Client: One arginine on my target, a CBS domain-containing protein from Pseudoteredinibacter, sits where acidic and aromatic side chains of my 76-residue minibinder converge.

The target is: MELAVKSLTIADFMDHDPHAIPHTANIREAVDSLLSAGVLGAPVVDEQQQVVGFVSEHDCMKDMLNGSFYQEAPLRVTSVMFSNPVTVDPGTSIIELAEVMMSGKPKNYPVVKNGKLIGLISRKHVLKALLESH

The starting binder is: HEEEEEEEDEYQPENIANEEERKELIKMIKIAIKELKKEIKALKKAGGSEENEKRIKILEKILNILESFLKDLLAQ

A model of the two together, with the target as the first chain:
Amino acid sequence: MELAVKSLTIADFMDHDPHAIPHTANIREAVDSLLSAGVLGAPVVDEQQQVVGFVSEHDCMKDMLNGSFYQEAPLRVTSVMFSNPVTVDPGTSIIELAEVMMSGKPKNYPVVKNGKLIGLISRKHVLKALLESH
Amino acid sequence: HEEEEEEEDEYQPENIANEEERKELIKMIKIAIKELKKEIKALKKAGGSEENEKRIKILEKILNILESFLKDLLAQ
């Protein structure tokens, strides 16, 4: 049982159906997409499902002060997103990720396999994994 | 600041749906911390086998992680 905790992987606990924003979206479409999915942020992907960024409602709403959100041609999501999100492999251990989260800034990690988005793991998923395993 | 720190300072939302979920997680973490401390104490009393020492180290690592996450959740 104790060895099982060490062997628990991201794939075991990640969100397997992660919401994603197409890189062609504008900030209005991105906010609508996030609200419809009930999430505060999501990976941004290209046509090949490669992760090109991570965007939140907060990122999109920073432009409201400039008025770009309500204009005829709002900015593209790629103008406001995190452009170099840290991604993880599905085989990475939960413990290793938890240690990174203790020292790192990202709370949300797109899970990538063969260059493509396959999931999303956040601090909540890691917490639940640790709590359920002991 | 010559434009390199924006990516490290970008907001990253906590994926916790609401205050009720946050409070439930805090409660569960506190219970788990108590159980881990009890188990570690029992293993130390059971003796110094190599297997027990390995289990203690793993459980202490998990305990440290949970205590860190609890501190962060309480600070919100």

Consultant: That is the target's Arg123. Every structure and outcome here is predicted, with no measurements behind it. The binder's second and third helices cover a hydrophobic patch beside that arginine, while its loop runs past the target's Asn108. Each candidate is compared with the reference, the best design so far, and only an improvement is carried forward.

Client: Imagine a version differing only by E14A/E21L. How does its affinity compare?

Consultant: Far lower, by prediction. The binder's loop residue Glu14 forms a salt bridge with the target's Arg123, and its Glu21, in helix 2, pairs with Lys124 and Lys128. Without these acids, no reliable binding arrangement emerges. Lost charge pairing is a plausible cause, though the changes cannot be separated.

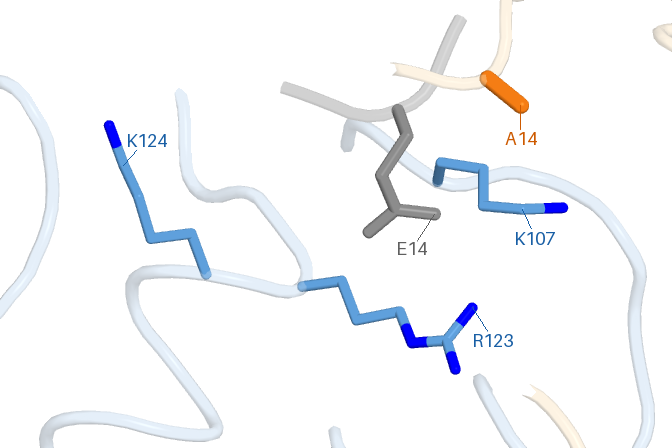
E14A beside target Lys107, Arg123 and Lys124, with the old side chain gray, the new one orange and target residues blue. In every panel, a dashed line is a polar contact in that particular model; the text counts only contacts that most of the models share.

Client: D9A: keep or toss, binding-wise?

Consultant: Either; predicted binding is unaffected, so the reference stands. The binder's Asp9 only grazes the target's Lys105 from the loop, and alanine makes no lasting contact, so there seems little to lose.

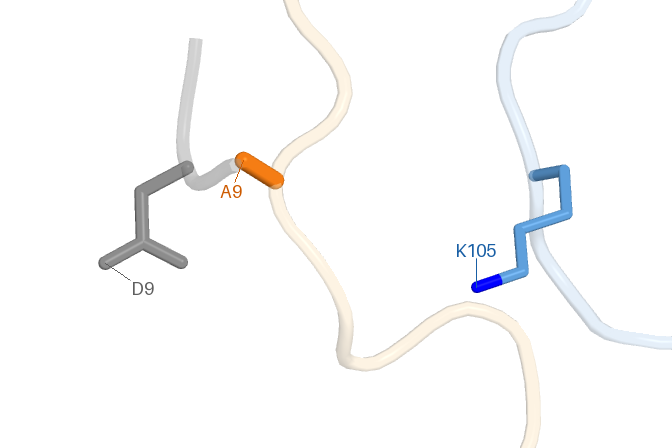
D9A near target Lys105.

Client: If we make I62V/F69I, do we lose affinity?

Consultant: Yes, predicted affinity falls. In binder helix 3, Ile62 rests on the target's Val5 and Ile95, while Phe69 nestles among its Ala98, Met101, Arg123, Val126 and Leu127. The candidate cannot be placed with confidence. Both replacements are smaller and may leave this hydrophobic surface underfilled.

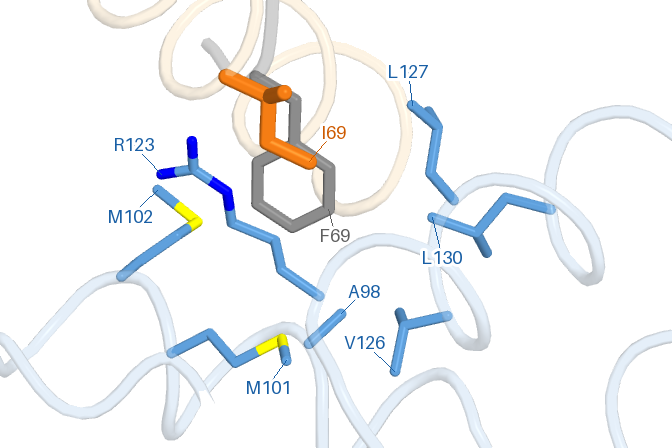
F69I among target residues including Ala98, Met101, Arg123 and Leu127.

Client: Verdict on E10I/Q12E?

Consultant: Neutral, as modelled. In the binder's loop, Ile10 gives up the contact Glu10 has with the target's Phe82. Binder Glu12 still touches target Asn108 but lacks glutamine's hydrogen bonds to it. The binder's Tyr11 picks up the target's Pro106, which may compensate.

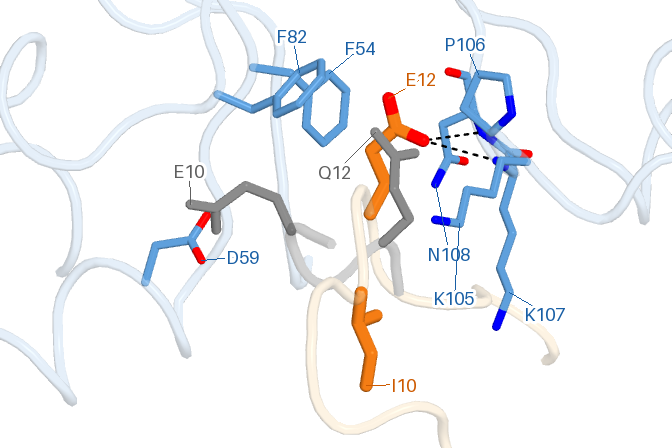
E10I/Q12E with target Phe54, Phe82, Pro106 and Asn108.

Client: Does R55Q/S68T show enhanced affinity over the reference?

Consultant: No, computed affinity is comparable. On binder helix 3, Gln55 drops arginine's contact with the target's Glu2, while Thr68 lies against the target's Met102 just as serine does. The Glu2 contact appears dispensable, and the extra methyl group seems to fit.

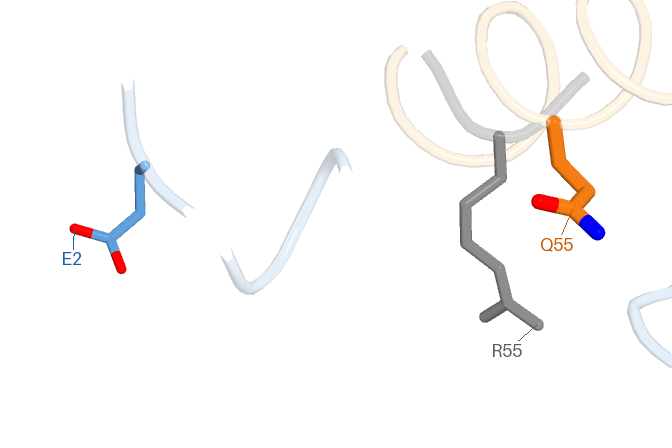
R55Q near target Glu2.

Client: Suppose the only difference is P13Y/R55G. How does affinity compare?

Consultant: Roughly unchanged in the prediction. The binder's Pro13 sits on the target's Leu40 and Ser56, its backbone hydrogen-bonded to Asn108; tyrosine leans on target Lys107 instead. Binder Gly55 cannot reach target Glu2, and binder Glu14 loses its salt bridge to Arg123. The contacts don't explain why such losses cost so little.

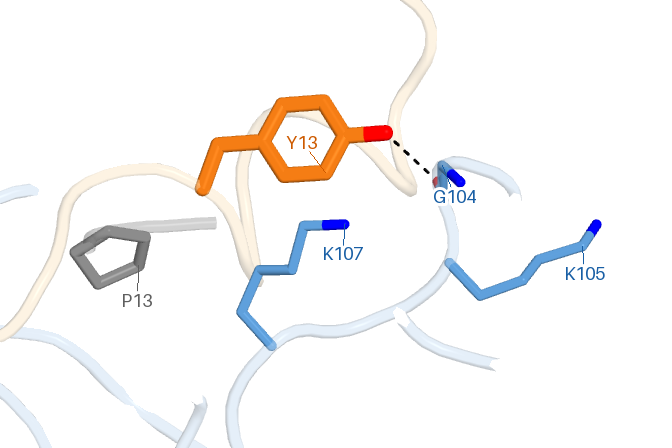
P13Y near target Gly104, Lys105 and Lys107, with the old binder laid onto the new pose.

Client: Keep or toss Q12Y/I29M?

Consultant: Either; expected binding is about the same. The binder's Tyr12 spreads over the target's Phe54, Phe82, Pro106 and Asn108, trading glutamine's hydrogen bonds with Asn108 for bonding to the Val86 backbone. In helix 2, Met29 covers target Leu127 and Leu131 as isoleucine does. It looks like an even exchange, and the starting design remains the reference.

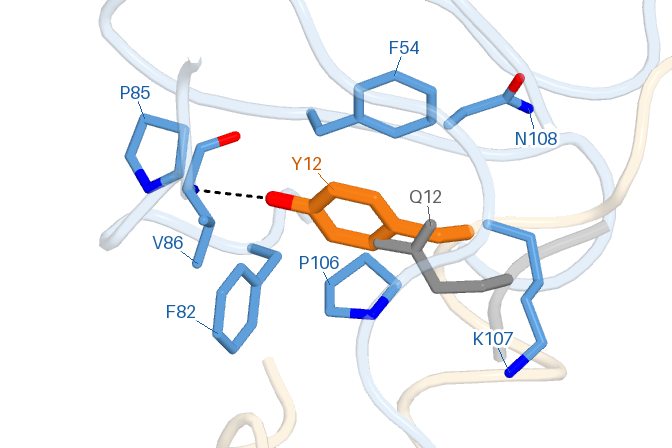
Q12Y with target Phe54, Phe82, Val86, Pro106 and Asn108.

Client: Do we lose affinity with I58L?

Consultant: No, we are predicted to gain it, and this becomes the reference. Ile58, in binder helix 3, has no stable contact with the target, whereas leucine just reaches its Val5 and Lys6. Binder Asp72 also settles against target Arg123. Branching farther from the backbone may suit both the helix and this edge of the site, though such light contacts are only a partial explanation.

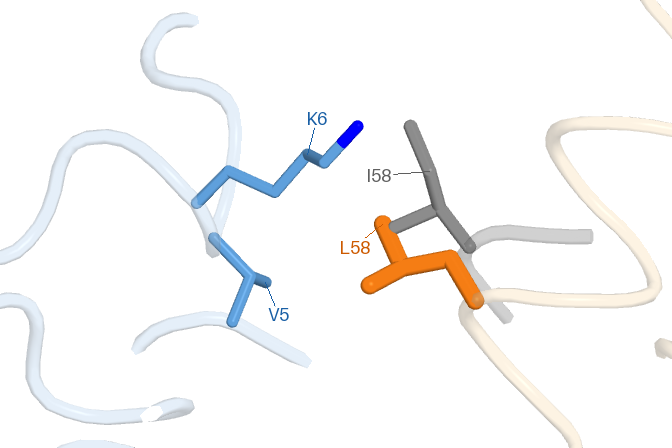
I58L beside target Val5 and Lys6.

Client: Your verdict on L36Q?

Consultant: Predicted to be neutral. The binder's Leu36, in helix 2, lies against the target's terminal His134, and glutamine only brushes it. Hydrophobic contact there apparently contributes little.

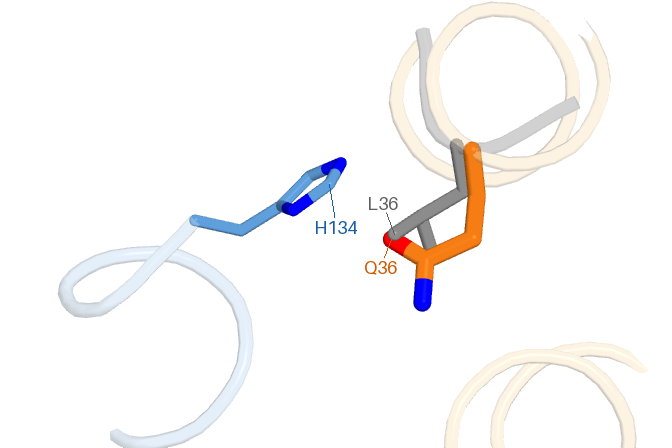
L36Q beside target His134.

Client: Is affinity enhanced by N15K/I62N?

Consultant: No, predicted affinity is greatly diminished, and no dependable pose is found. In the reference, the backbone of binder loop residue Asn15 hydrogen-bonds to target Lys124, and binder Ile62 covers target Val5 and Ile95. Lysine brings positive charge toward a basic region, while asparagine puts a polar amide on a greasy patch. Either could be responsible.

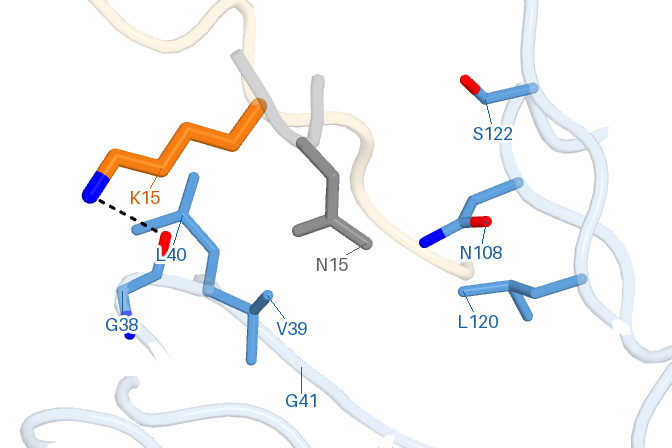
N15K with target Val39, Leu40, Asn108 and Ser122.

Client: Picture the reference with just D72Y. Where does its affinity stand?

Consultant: Lower, as computed. Asp72, in binder helix 3, forms a salt bridge with the target's Arg123. Tyrosine still touches that arginine but cannot pair with its charge, and binder Phe69 loses contact with target Ala98 and Met101. The acid may also help seat the helix.

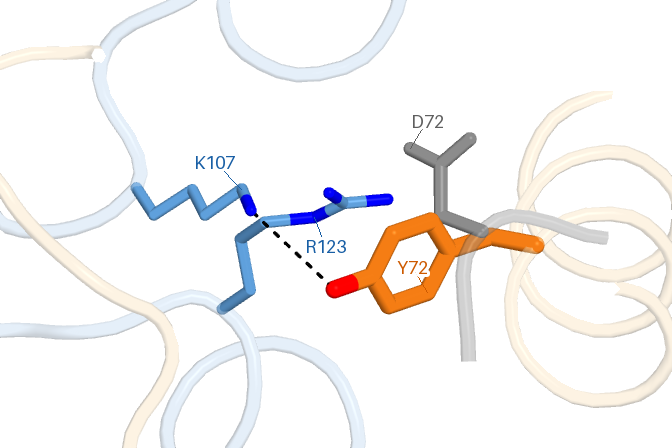
D72Y beside target Lys107 and Arg123.

Client: I29F/F69W: keep or toss?

Consultant: Toss; modelled binding worsens. The binder's Phe29 keeps isoleucine's contact with the target's Leu127. Binder Trp69 retains target Met101, Arg123 and Val126 but loses Ala98 and Leu127. Despite new contacts elsewhere, the bulkier side chains may fit less well, though neither can be blamed alone.

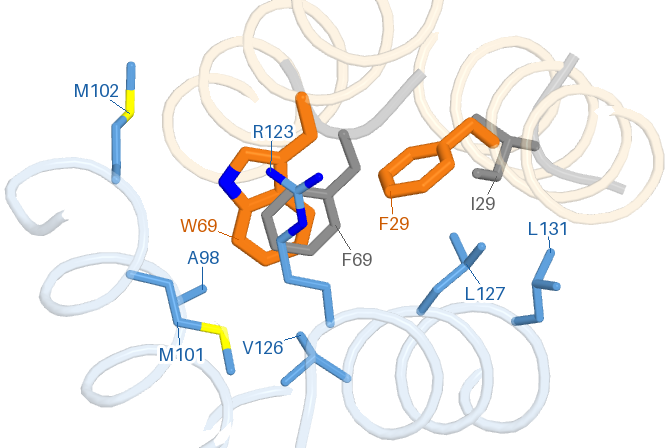
I29F/F69W with target Ala98, Met101, Arg123, Val126 and Leu127.

Client: If we make E8D/E35D, does affinity drop?

Consultant: No, it is expected to hold. Binder loop position 8 has no persistent target contact with either acid. In helix 2, the shorter Asp35 only skims the target's His134, on which glutamate rests. Both charges are preserved, and little else changes.

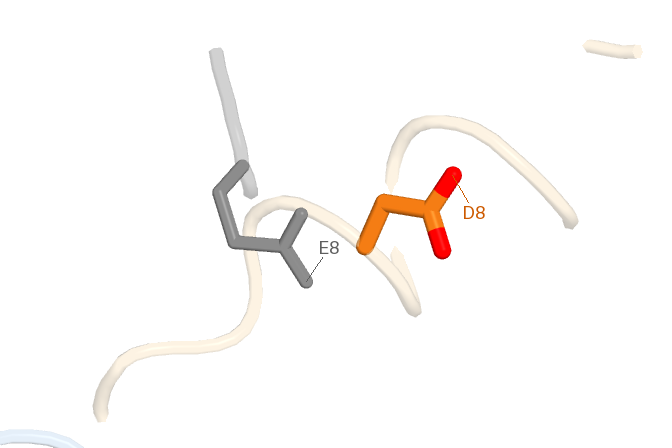
E8D, with the old binder laid onto the new pose and no target residue close enough to draw.

Client: Verdict on E10P/L36R?

Consultant: Beneficial in the prediction, so both join I58L in the reference. Where binder Glu10 meets only the target's Phe82, proline also reaches Pro85, Val86 and Pro106; its nonpolar ring may suit that surface and stiffen the loop. Binder Arg36 exchanges leucine's contact with target His134 for hydrogen bonds to the backbone of Leu130 and Ser133. Arginine is a natural partner for carbonyls exposed at a helix end. The whole pose shifts too, so the credit belongs to the pair.

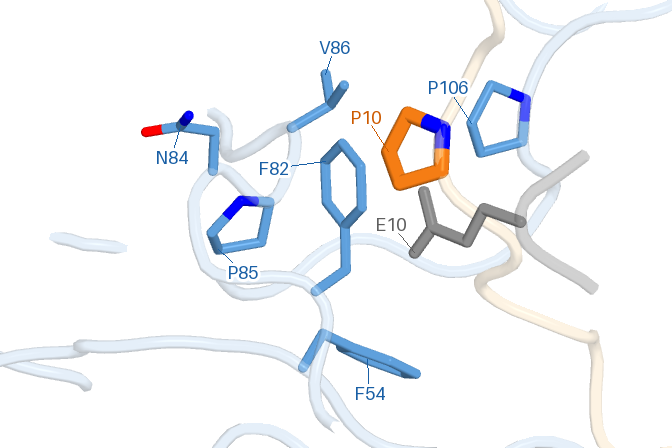
E10P with target Phe82, Pro85, Val86 and Pro106.

Client: Does P13V/L58R show enhanced affinity over that reference?

Consultant: No, computed affinity is diminished. The binder's Val13 keeps the target's Leu40 but loses Ser56 and the backbone hydrogen bond to Asn108. Binder Leu58 now sits against target Val5 and Lys6, while arginine holds neither, perhaps repelled by the lysine. Since an earlier candidate tolerates losing Pro13, I suspect position 58, but nothing isolates it.

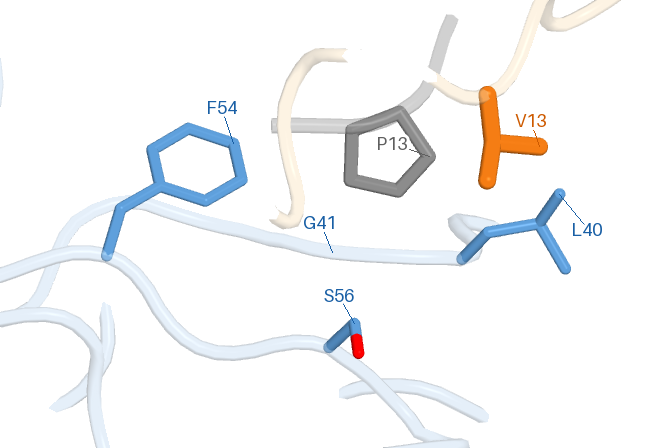
P13V with target Leu40, Gly41, Phe54 and Ser56.

Client: Imagine changing only K61R/L66F. How does affinity compare?

Consultant: It is predicted to be higher, and both changes are carried forward. In binder helix 3, Arg61 preserves lysine's salt bridge with the target's Glu99. Binder Leu66 scarcely reaches target Leu127 and Leu130, whereas phenylalanine presses against both and Leu131. Better filling of that hydrophobic face is the likelier reason, although arginine may contribute.

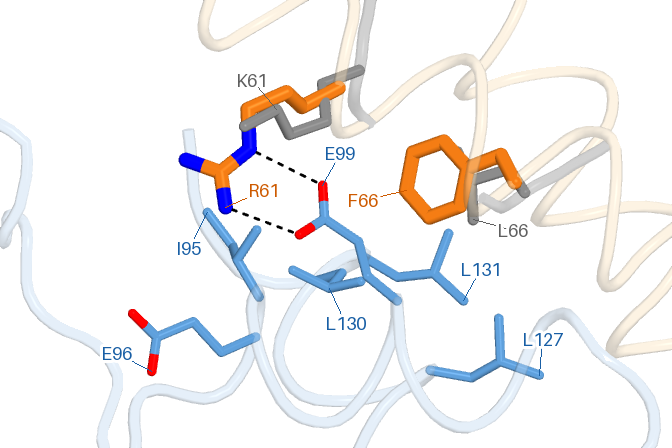
K61R/L66F with target Glu99, Leu127, Leu130 and Leu131.

Client: And R61H/F69Y, keep or toss?

Consultant: Toss; predicted binding weakens. The binder's His61 hydrogen-bonds to the target's Glu99 but, being mostly uncharged, gives up the salt bridge. Binder Tyr69 bonds to the backbone of target Ala98 and gains Met102, yet loses Leu127. Weaker charge pairing or the cost of burying a hydroxyl could outweigh the new bonds.

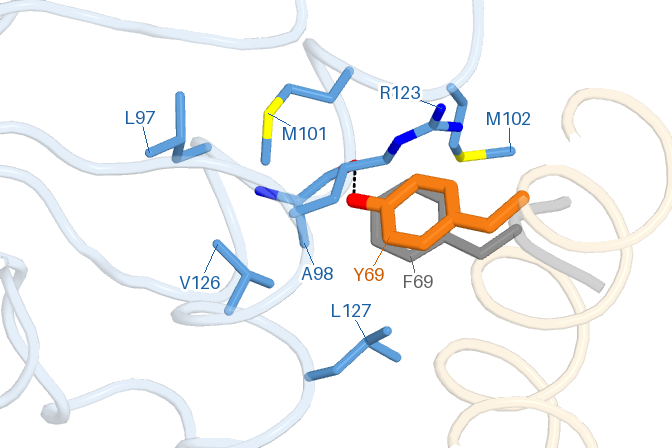
F69Y among target Ala98, Met101, Met102, Arg123 and Leu127.

Client: Do we lose affinity with E6L/A17L?

Consultant: No, modelled affinity rises, making this the reference. In the binder's loop, Leu17 reaches the target's Lys124, which alanine does not, plausibly using the lysine's hydrocarbon stem. Binder Glu14 and Glu21 give up some contact with that lysine. Position 6, in helix 1, stays clear of the target either way, so the contacts point to Leu17 without proving it.

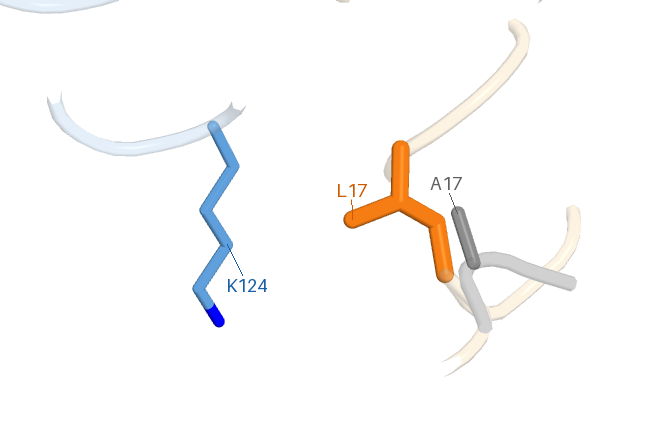
A17L beside target Lys124.

Client: Which design comes out best overall?

Consultant: The one carrying E6L/E10P/A17L/L36R/I58L/K61R/L66F. It is predicted to bind far better than the start, with a confidently modelled interface.

Its sequence is: HEEEELEEDPYQPENILNEEERKELIKMIKIAIKERKKEIKALKKAGGSEENEKRIKLLERILNIFESFLKDLLAQ

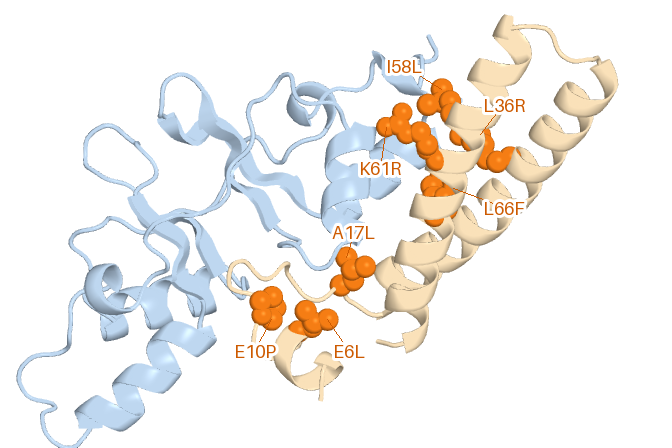
The final complex, with the target pale blue, the binder pale orange and side chains that differ from the start as orange spheres.

Client: So what does this target want from a binder?

Consultant: The predictions favor a hydrophobic helix face with well-matched side chains. The binder's Leu58 and Ile62 cover the area around target Val5, its Phe66 meets Leu127, Leu130 and Leu131, and its Phe69 fits between Ala98, Met101 and Arg123. Around that core they favor complementary polar groups: binder Glu14 and Asp72 for target Arg123, Glu21 for Lys124, a positive residue at 61 for Glu99, and Arg36 for the backbone near the target's end.

In the binder's loop, Gln12 and Pro13 engage target Asn108, though both can be replaced in some combinations. Proline at 10 and leucine at 17 each arrive in a favorable pair, although in the final model binder Tyr11 takes over the target's Phe82 patch from Pro10.

Judging mostly from paired changes, the predictions argue against removing the binder's Glu14 and Glu21 together, losing the charge at 61 or 72, putting arginine at 58, making 62 smaller or polar, or replacing Phe69 with something smaller, larger or more polar.